# Nanobody designs against a tyrosyl-tRNA synthetase

Target, tyrosyl-tRNA synthetase from Gammaproteobacteria (possibly a single domain of it): MEAIALPHGLAIANLLKEAGLVASTSEALRMIKQGAVKCDGEKVEDTHAVPAAGSAIYQVGKRRIAKITLA

Starting binder, a 124-residue nanobody (VHH): QVKLEESGGGLVQAGGSLRLSCAASERILDFYAVAWFRQAPGAEREFVAVIMLRVDLTYYADSVKGRFTISRDNAKVTVYLQMNNLKREDTAVYFCAVQNSLVVDLRPEAYDYWGQGTQVTVSS

Here is the predicted structure of the unmutated complex.
Amino acid sequence: MEAIALPHGLAIANLLKEAGLVASTSEALRMIKQGAVKCDGEKVEDTHAVPAAGSAIYQVGKRRIAKITLA
Amino acid sequence: QVKLEESGGGLVQAGGSLRLSCAASERILDFYAVAWFRQAPGAEREFVAVIMLRVDLTYYADSVKGRFTISRDNAKVTVYLQMNNLKREDTAVYFCAVQNSLVVDLRPEAYDYWGQGTQVTVSS
């Protein structure tokens, strides 16, 4: 099953940038603070989150969605 | 070359149901996402629903959530949009479109191939 593959251990802002969901980590942080980032339907509120290994669906605003696998 | 063809449109009374189909000539499962958009007279094309084919994930515009269901058949040829409890504001030309990107963008500009559209008219 094809998803965006990234290493685990990335902070959420870097994760979103590397996946292509945002253009910069500054945009990622702004979107999180605005409540516009979701992981598996749950709002991401911690700007310092480091998501665990595994797969999840990330959404930024009403514009972009991707499945990301962290390994 | 990808050819998309919508079908299933028509005239229906408010509260009624329709099922739209999007058939691809050969490669619908080679795309990461199939989406439905609609365009009402005098309006811009707006997002309705998307299915990410390889993970079977769906996402809906707020205006249709709970009433519309996007799905696909197991033969891997057709994507459906089941539209229940139709309202007059659902009247539009409905288009299917495909996107070949792991990051699914909900804007029309991000879609590579489009069908010709099928008219849905909801009357009172």
């Amino acid at each position: 099953m094809e998803a965006i593959a990234l290493p685990h251990g990335l902070a959420i802002a870097n994760l979103l940038k590397e996946a292509g969901l945002v253009a910069s980590t500054s945009e990622a942080l702004r979107m999180i603070k605005q409540g516009a980032v979701k992981c598996d339907g749950e709002k991401v509120e911690d700007t310092h989150a480091v998501p665990a290994a595994g797969s999840a669906i990330y959404q930024v605003g009403k514009r972009r969605i991707a499945k990301i696998t962290l390994a | 070359q990808v050819k998309l063809e919508e079908s299933g449109g028509g005239l229906v009374q408010a509260g009624g149901s329709l099922r739209l189909s999007c058939a691809a000539s050969e490669r619908i499962l080679d795309f990461y996402a199939v989406a439905w958009f609609r365009q009402a007279p005098g309006a811009e094309r707006e997002f309705v629903a998307v299915i990410m084919l390889r993970v079977d994930l769906t996402y809906y515009a707020d205006s249709v959530k709970g009433r519309f269901t996007i799905s696909r058949d197991n033969a891997k040829v057709t994507v459906y949009l089941q539209m229940n409890n139709l309202k007059r504001e659902d009247t539009a030309v409905y288009f299917c479109a495909v996107q070949n990107s792991l990051v699914v963008d909900l804007r029309p500009e991000a879609y590579d191939y489009w069908g010709q559209g099928t008219q849905v008219t909801v009357s009172s």

The site centred on the target's strand residues R63, R64, I65, A66 and K67, together with the loop residue K62 and strand residues I57 and Q59. It extended to the N-terminus, M1 to I4, and to A19, G20 and L21 at the end of a helix. The starting nanobody met this surface with CDR2 and CDR3. Numbering runs sequentially along each chain and follows no antibody scheme.

All structures and effects on binding were computed, and none was measured. Each design made a single swap in the template, meaning the best design up to that point, and was compared with it.

## Around target I65

The first design was V104A, in the binder's CDR3. The backbone of V104 formed a hydrogen bond with the backbone of target I65. The variant's predicted affinity for the target decreased, and the template was unchanged. The model could not place it on the target with confidence. Alanine can make the same backbone bond, so the cause probably lay in the side chain: β-branched residues such as valine favor the extended shape needed to pair with a strand, and they cover more surface.

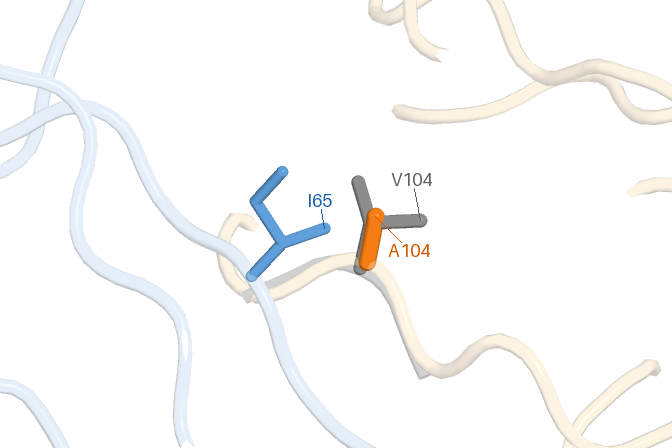
V104A beside target I65, with the old side chain in gray, the new one in orange and target residues in blue. Here and below, any dashes link polar atoms that lie close in one sampled model; some don't hold up in repeat predictions, and the text doesn't count them.

Y59F removed the hydroxyl from a CDR2 tyrosine that hydrogen-bonded to target Q59 and lay against Q59 and I65. Here the swap kept predicted binding about steady, and it was not adopted. F59 lost its contact with target Q59 but still rested on I65. This suggested that the hydrogen bond added little, as often happens when water can satisfy the same polar groups.

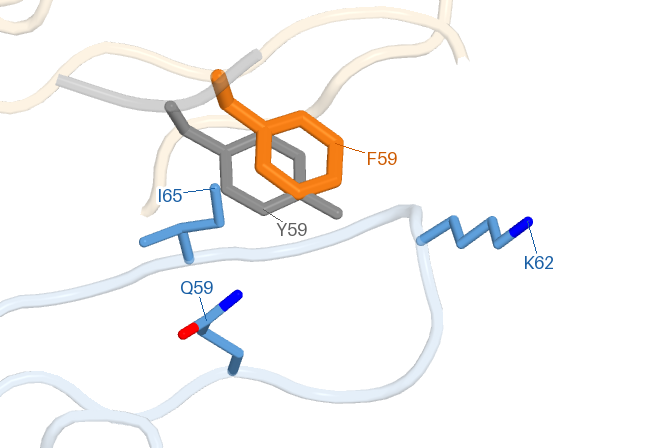
Y59F with target Q59, K62 and I65.

V104I added one carbon to the CDR3 valine whose backbone paired with target I65. The computed verdict was a large gain, and this design became the template. I104 kept the backbone hydrogen bond and also packed against I65. Isoleucine likely preserved valine's preference for an extended backbone while reaching far enough to bury more hydrophobic surface. That reading also fitted the loss with the shorter alanine.

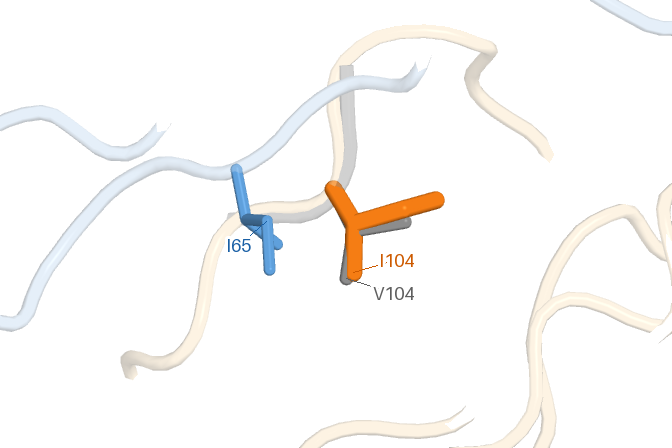
V104I next to target I65.

V103W put the largest aromatic side chain in place of the neighbouring binder valine, which leaned on target R64. By the model's reckoning, the variant was a far weaker binder than the template, and it was dropped. No reliable arrangement of the complex emerged. One plausible explanation was that the indole ring had too little room so close to the paired backbones.

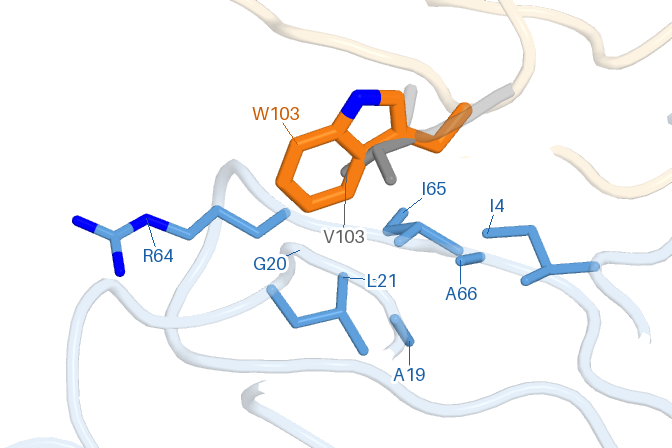
V103W with target I4, A19, G20, L21 and R63's neighbours R64, I65 and A66.

L106Q introduced an amide further along CDR3. In the template, L106 lay against target K62 and R63 and shared a backbone hydrogen bond with R63. The predicted change in binding was a steep decrease, so leucine stayed. Again the model found no placement it could trust. Lysine and arginine are charged at their tips but have long hydrocarbon stems, which a nonpolar side chain probably covered better than glutamine could.

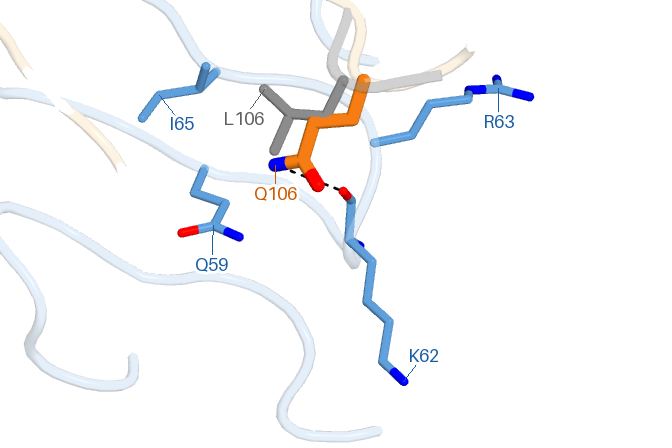
L106Q with target Q59, K62, R63 and I65.

M52S shortened a CDR2 methionine that had touched target A66 in the starting design and touched I65 in the current template. The swap increased the binder's predicted affinity, and it was carried forward alongside V104I. S52 made no consistent contact with the target, but binder L57 gained one with target A66. The benefit therefore seemed indirect: removing a long, flexible side chain may have let the rest of CDR2 settle against the strand.

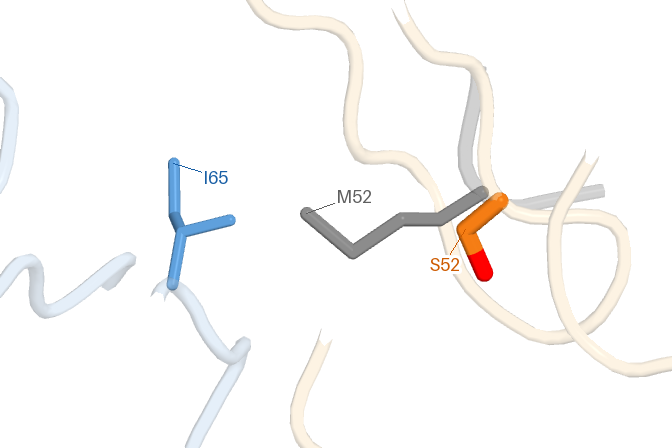
M52S near target I65.

## Target I4 and the face of the sheet

L102W enlarged the CDR3 leucine that sat against target E2 and I4. The variant's modelled affinity fell, and the template kept its leucine. W102 still touched I4 but no longer touched E2. A broad, rigid ring may have fitted poorly beside the target's N-terminus, giving up a contact and bringing nothing in return.

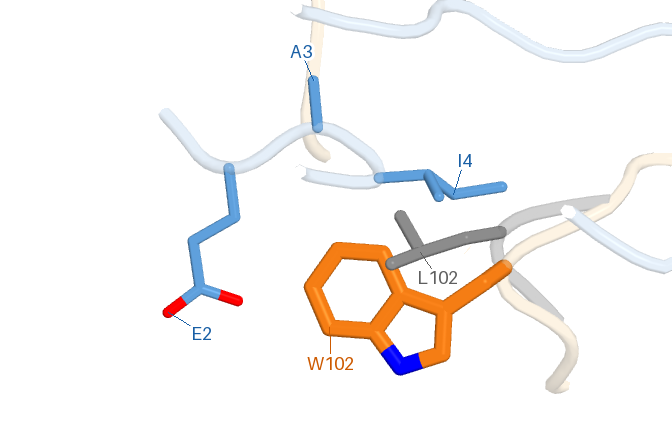
L102W with target E2, A3 and I4.

L106F placed an aromatic ring where the binder's leucine met target K62 and R63 and bonded to the R63 backbone. Here the swap raised predicted binding, and it joined M52S and V104I in the template. F106 retained those interactions and also reached target I65. The ring probably bridged the stems of the basic residues and the hydrophobic isoleucine. Together with the glutamine result, this pointed to a preference for a large nonpolar side chain.

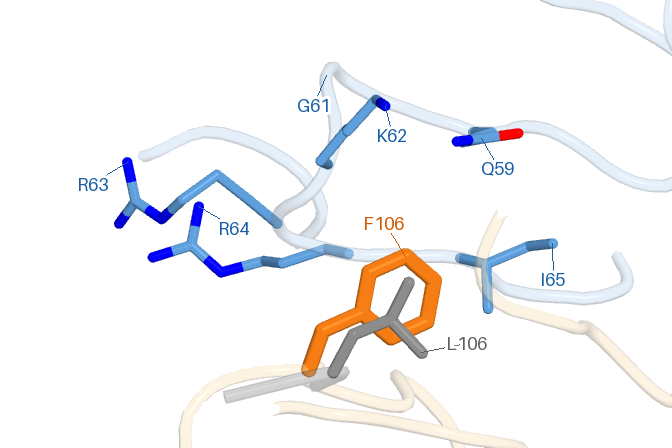
L106F with target Q59, G61, K62, R63, R64 and I65.

L57F made the same leucine-to-phenylalanine swap in CDR2, where L57 nestled among target I57, I65, A66 and K67. The computed verdict was a large loss, and the swap was discarded. F57 held on to I57 and I65 but lost A66 and K67. Elsewhere, binder V55 came away from target A3, and binder V103 from target G20. Leucine apparently filled its space well already, and the bulkier ring may have shifted the binder enough to loosen contacts in both loops.

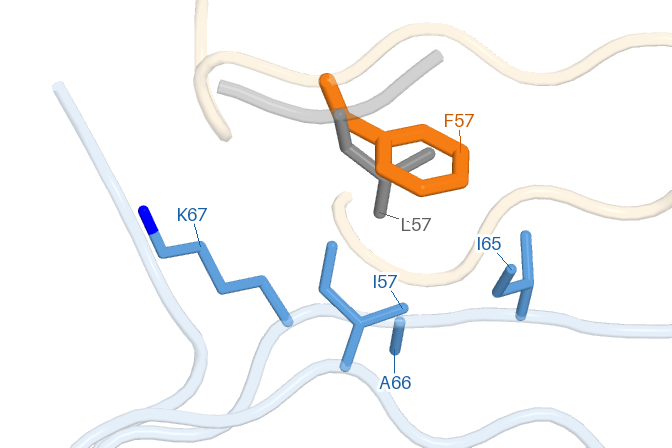
L57F with target I57, I65, A66 and K67.

L102R brought a positive charge to the CDR3 position where leucine contacted target E2 and I4. By the model's reckoning, this variant was a stronger binder than the template, which it replaced. R102 packed against I4, and Y32 in the binder's CDR1 gained a hydrogen bond to the backbone of target E2.

Like tryptophan, arginine gave up the direct contact with E2, so that loss alone could not explain either outcome. Its slender, flexible chain may have covered I4 while allowing the target's N-terminus to approach Y32. Attraction to the acidic E2 could also have helped, although no salt bridge appeared.

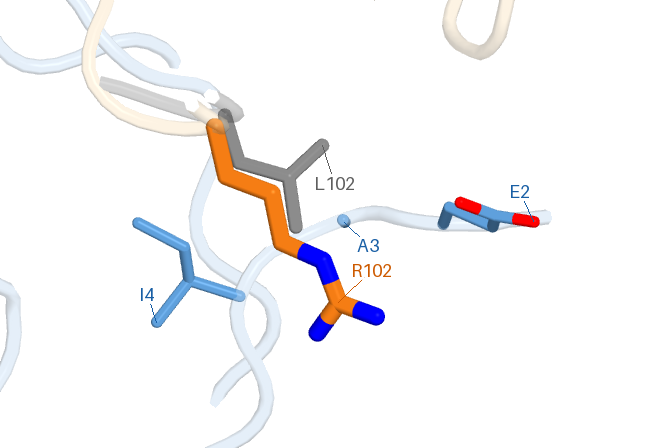
L102R with target E2, A3 and I4.

Y59L exchanged the CDR2 tyrosine for an aliphatic residue. The tyrosine still hydrogen-bonded to target Q59 and rested on Q59 and I65. Predicted binding dropped sharply, and the template stood. L59 touched both target residues but could not form the hydrogen bond. Since phenylalanine had lost that bond at no clear cost in an earlier template, the missing aromatic ring was the likelier cause. Leucine reached the same neighbours, but presumably lacked the ring's flat, extensive fit.

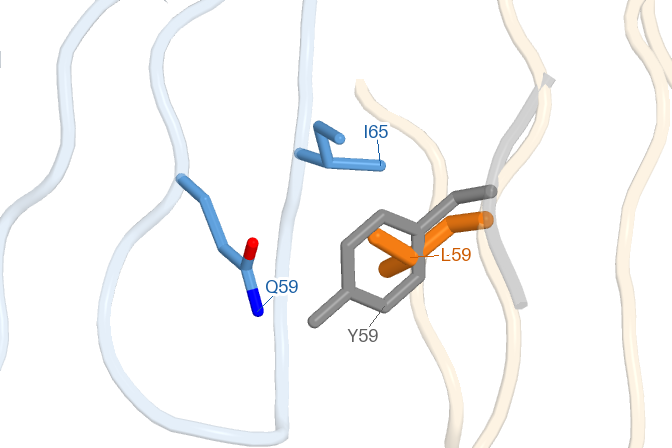
Y59L with target Q59 and I65.

F106Q put glutamine in place of the binder phenylalanine that spanned target K62, R63 and I65 and bonded to the R63 backbone. The swap greatly decreased the binder's predicted affinity, and F106 was retained. Q106 kept the backbone bond and the contacts with K62 and R63, but it did not reach I65, and binder L57 lost I65 as well. Glutamine had now fared badly against both leucine and phenylalanine, which supported the inference that nonpolar surface mattered here in addition to backbone pairing.

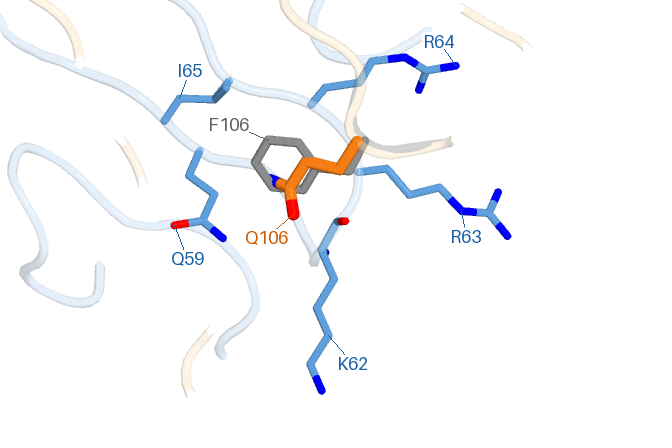
F106Q with target Q59, K62, R63, R64 and I65.

## The target's N-terminus and arginine pair

V55W added bulk to a CDR2 valine that sat against target E2, A3 and K67. The variant's expected affinity was far lower, and it was set aside. The model gave no dependable structure for the complex. Valine touched both the N-terminus and the strand, and the space between them may have been too narrow for tryptophan.

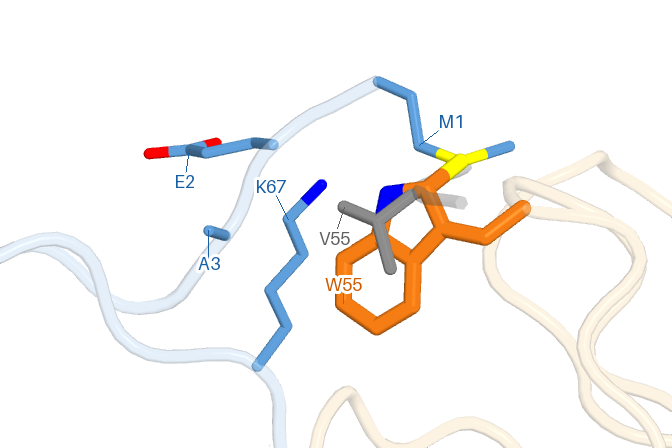
V55W with target M1, E2, A3 and K67.

D105F replaced a CDR3 aspartate that formed salt bridges with target R63 and R64 in the template. Here the swap lowered predicted binding severely, so the aspartate stayed. The binder's position on the target became uncertain. The swap removed the negative charge facing the arginines, which was the probable cause, though the added bulk may have contributed. A ring had suited the adjacent position 106, but consecutive side chains on an extended backbone point in opposite directions and can meet quite different surroundings.

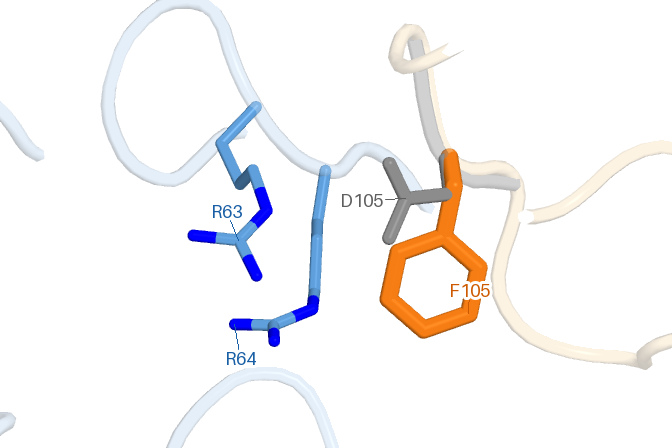
D105F, with the variant laid onto the earlier design's pose, beside target R63 and R64.

V55D put a small acidic residue in place of the binder valine that touched target E2, A3 and K67. The computed verdict was a heavy loss, and the template was left as it was. D55 instead lay against target M1 and hydrogen-bonded to its backbone. Binder S52 also bonded to the M1 backbone, binder Y59 touched M1, and binder V103 touched target A66. Meanwhile, binder Y32 lost its bond to E2, and binder L57 lost target I57 and I65.

The interface had rearranged, and new contacts with a probably mobile chain end did not appear to make up for the lost hydrophobic packing. A carboxylate near E2 may have been unfavorable despite the nearby K67. With the tryptophan result, this suggested that position 55 needed to be both small and nonpolar.

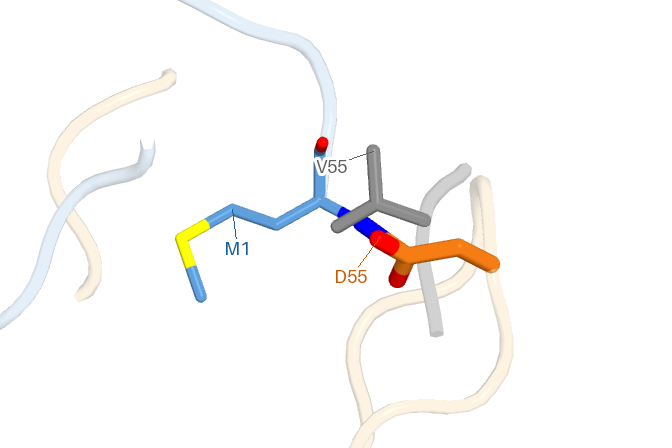
V55D at target M1, with the old binder laid onto the new pose.

R107T removed a positive charge from CDR3, where R107 touched target R63 and lay close to the like charges of R63 and R64. By the model's reckoning, the variant bound about as well as the template, and it was not taken forward. T107 still touched R63, and binder D105 gained packing against R63. The contacts did not explain why relieving the apparent repulsion brought no clear benefit. Water or the nearby D105 may already have softened it.

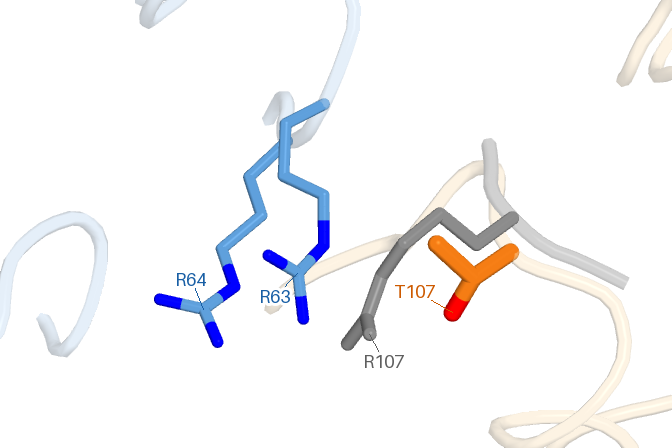
R107T with target R63 and R64.

## The resulting nanobody

The best design overall was M52S/L102R/V104I/L106F: QVKLEESGGGLVQAGGSLRLSCAASERILDFYAVAWFRQAPGAEREFVAVISLRVDLTYYADSVKGRFTISRDNAKVTVYLQMNNLKREDTAVYFCAVQNSRVIDFRPEAYDYWGQGTQVTVSS

It was predicted to bind far more strongly than the starting nanobody, and its interface was modelled with confidence. That interface included a salt bridge from framework residue D62 of the binder to target K62, which no swap tested.

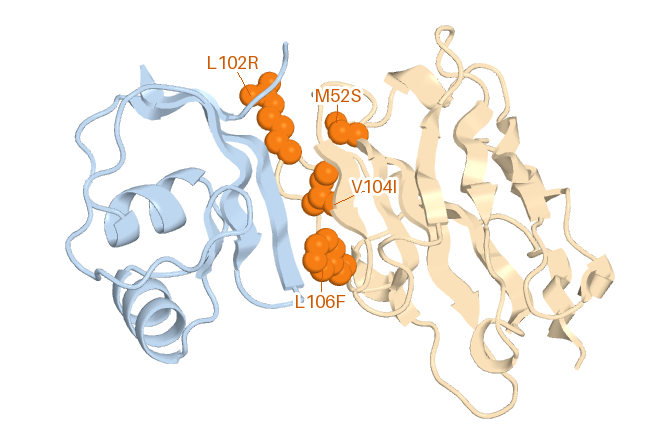
The whole final complex, with the target in pale blue, the binder in pale orange and the side chains that differ from the start as orange spheres.

## What this target wants from a binder

The predictions favored a CDR3 that paired its backbone with target R63 and I65, combined with close hydrophobic packing around I65. On the binder, that meant a β-branched side chain with enough reach at 104, isoleucine being the best tried, and a large nonpolar one at 106, preferably phenylalanine. CDR2 completed the patch with leucine at 57 and an aromatic ring at 59, whose hydroxyl appeared optional. A small serine at 52 was preferred to methionine, even without a steady contact of its own.

Around that patch, the predictions favored an acidic residue at binder position 105 facing target R63 and R64, compact valines at 55 and 103, and a long, flexible arginine at 102 beside target I4. Position 107 accepted arginine or threonine about equally.

They argued against tryptophan at 55, 102 or 103, phenylalanine at 57 or 105, alanine at 104, leucine at 59, glutamine at 106 and aspartate at 55. Extra bulk improved predicted binding only where it added contact with target I65 while preserving the backbone pairing.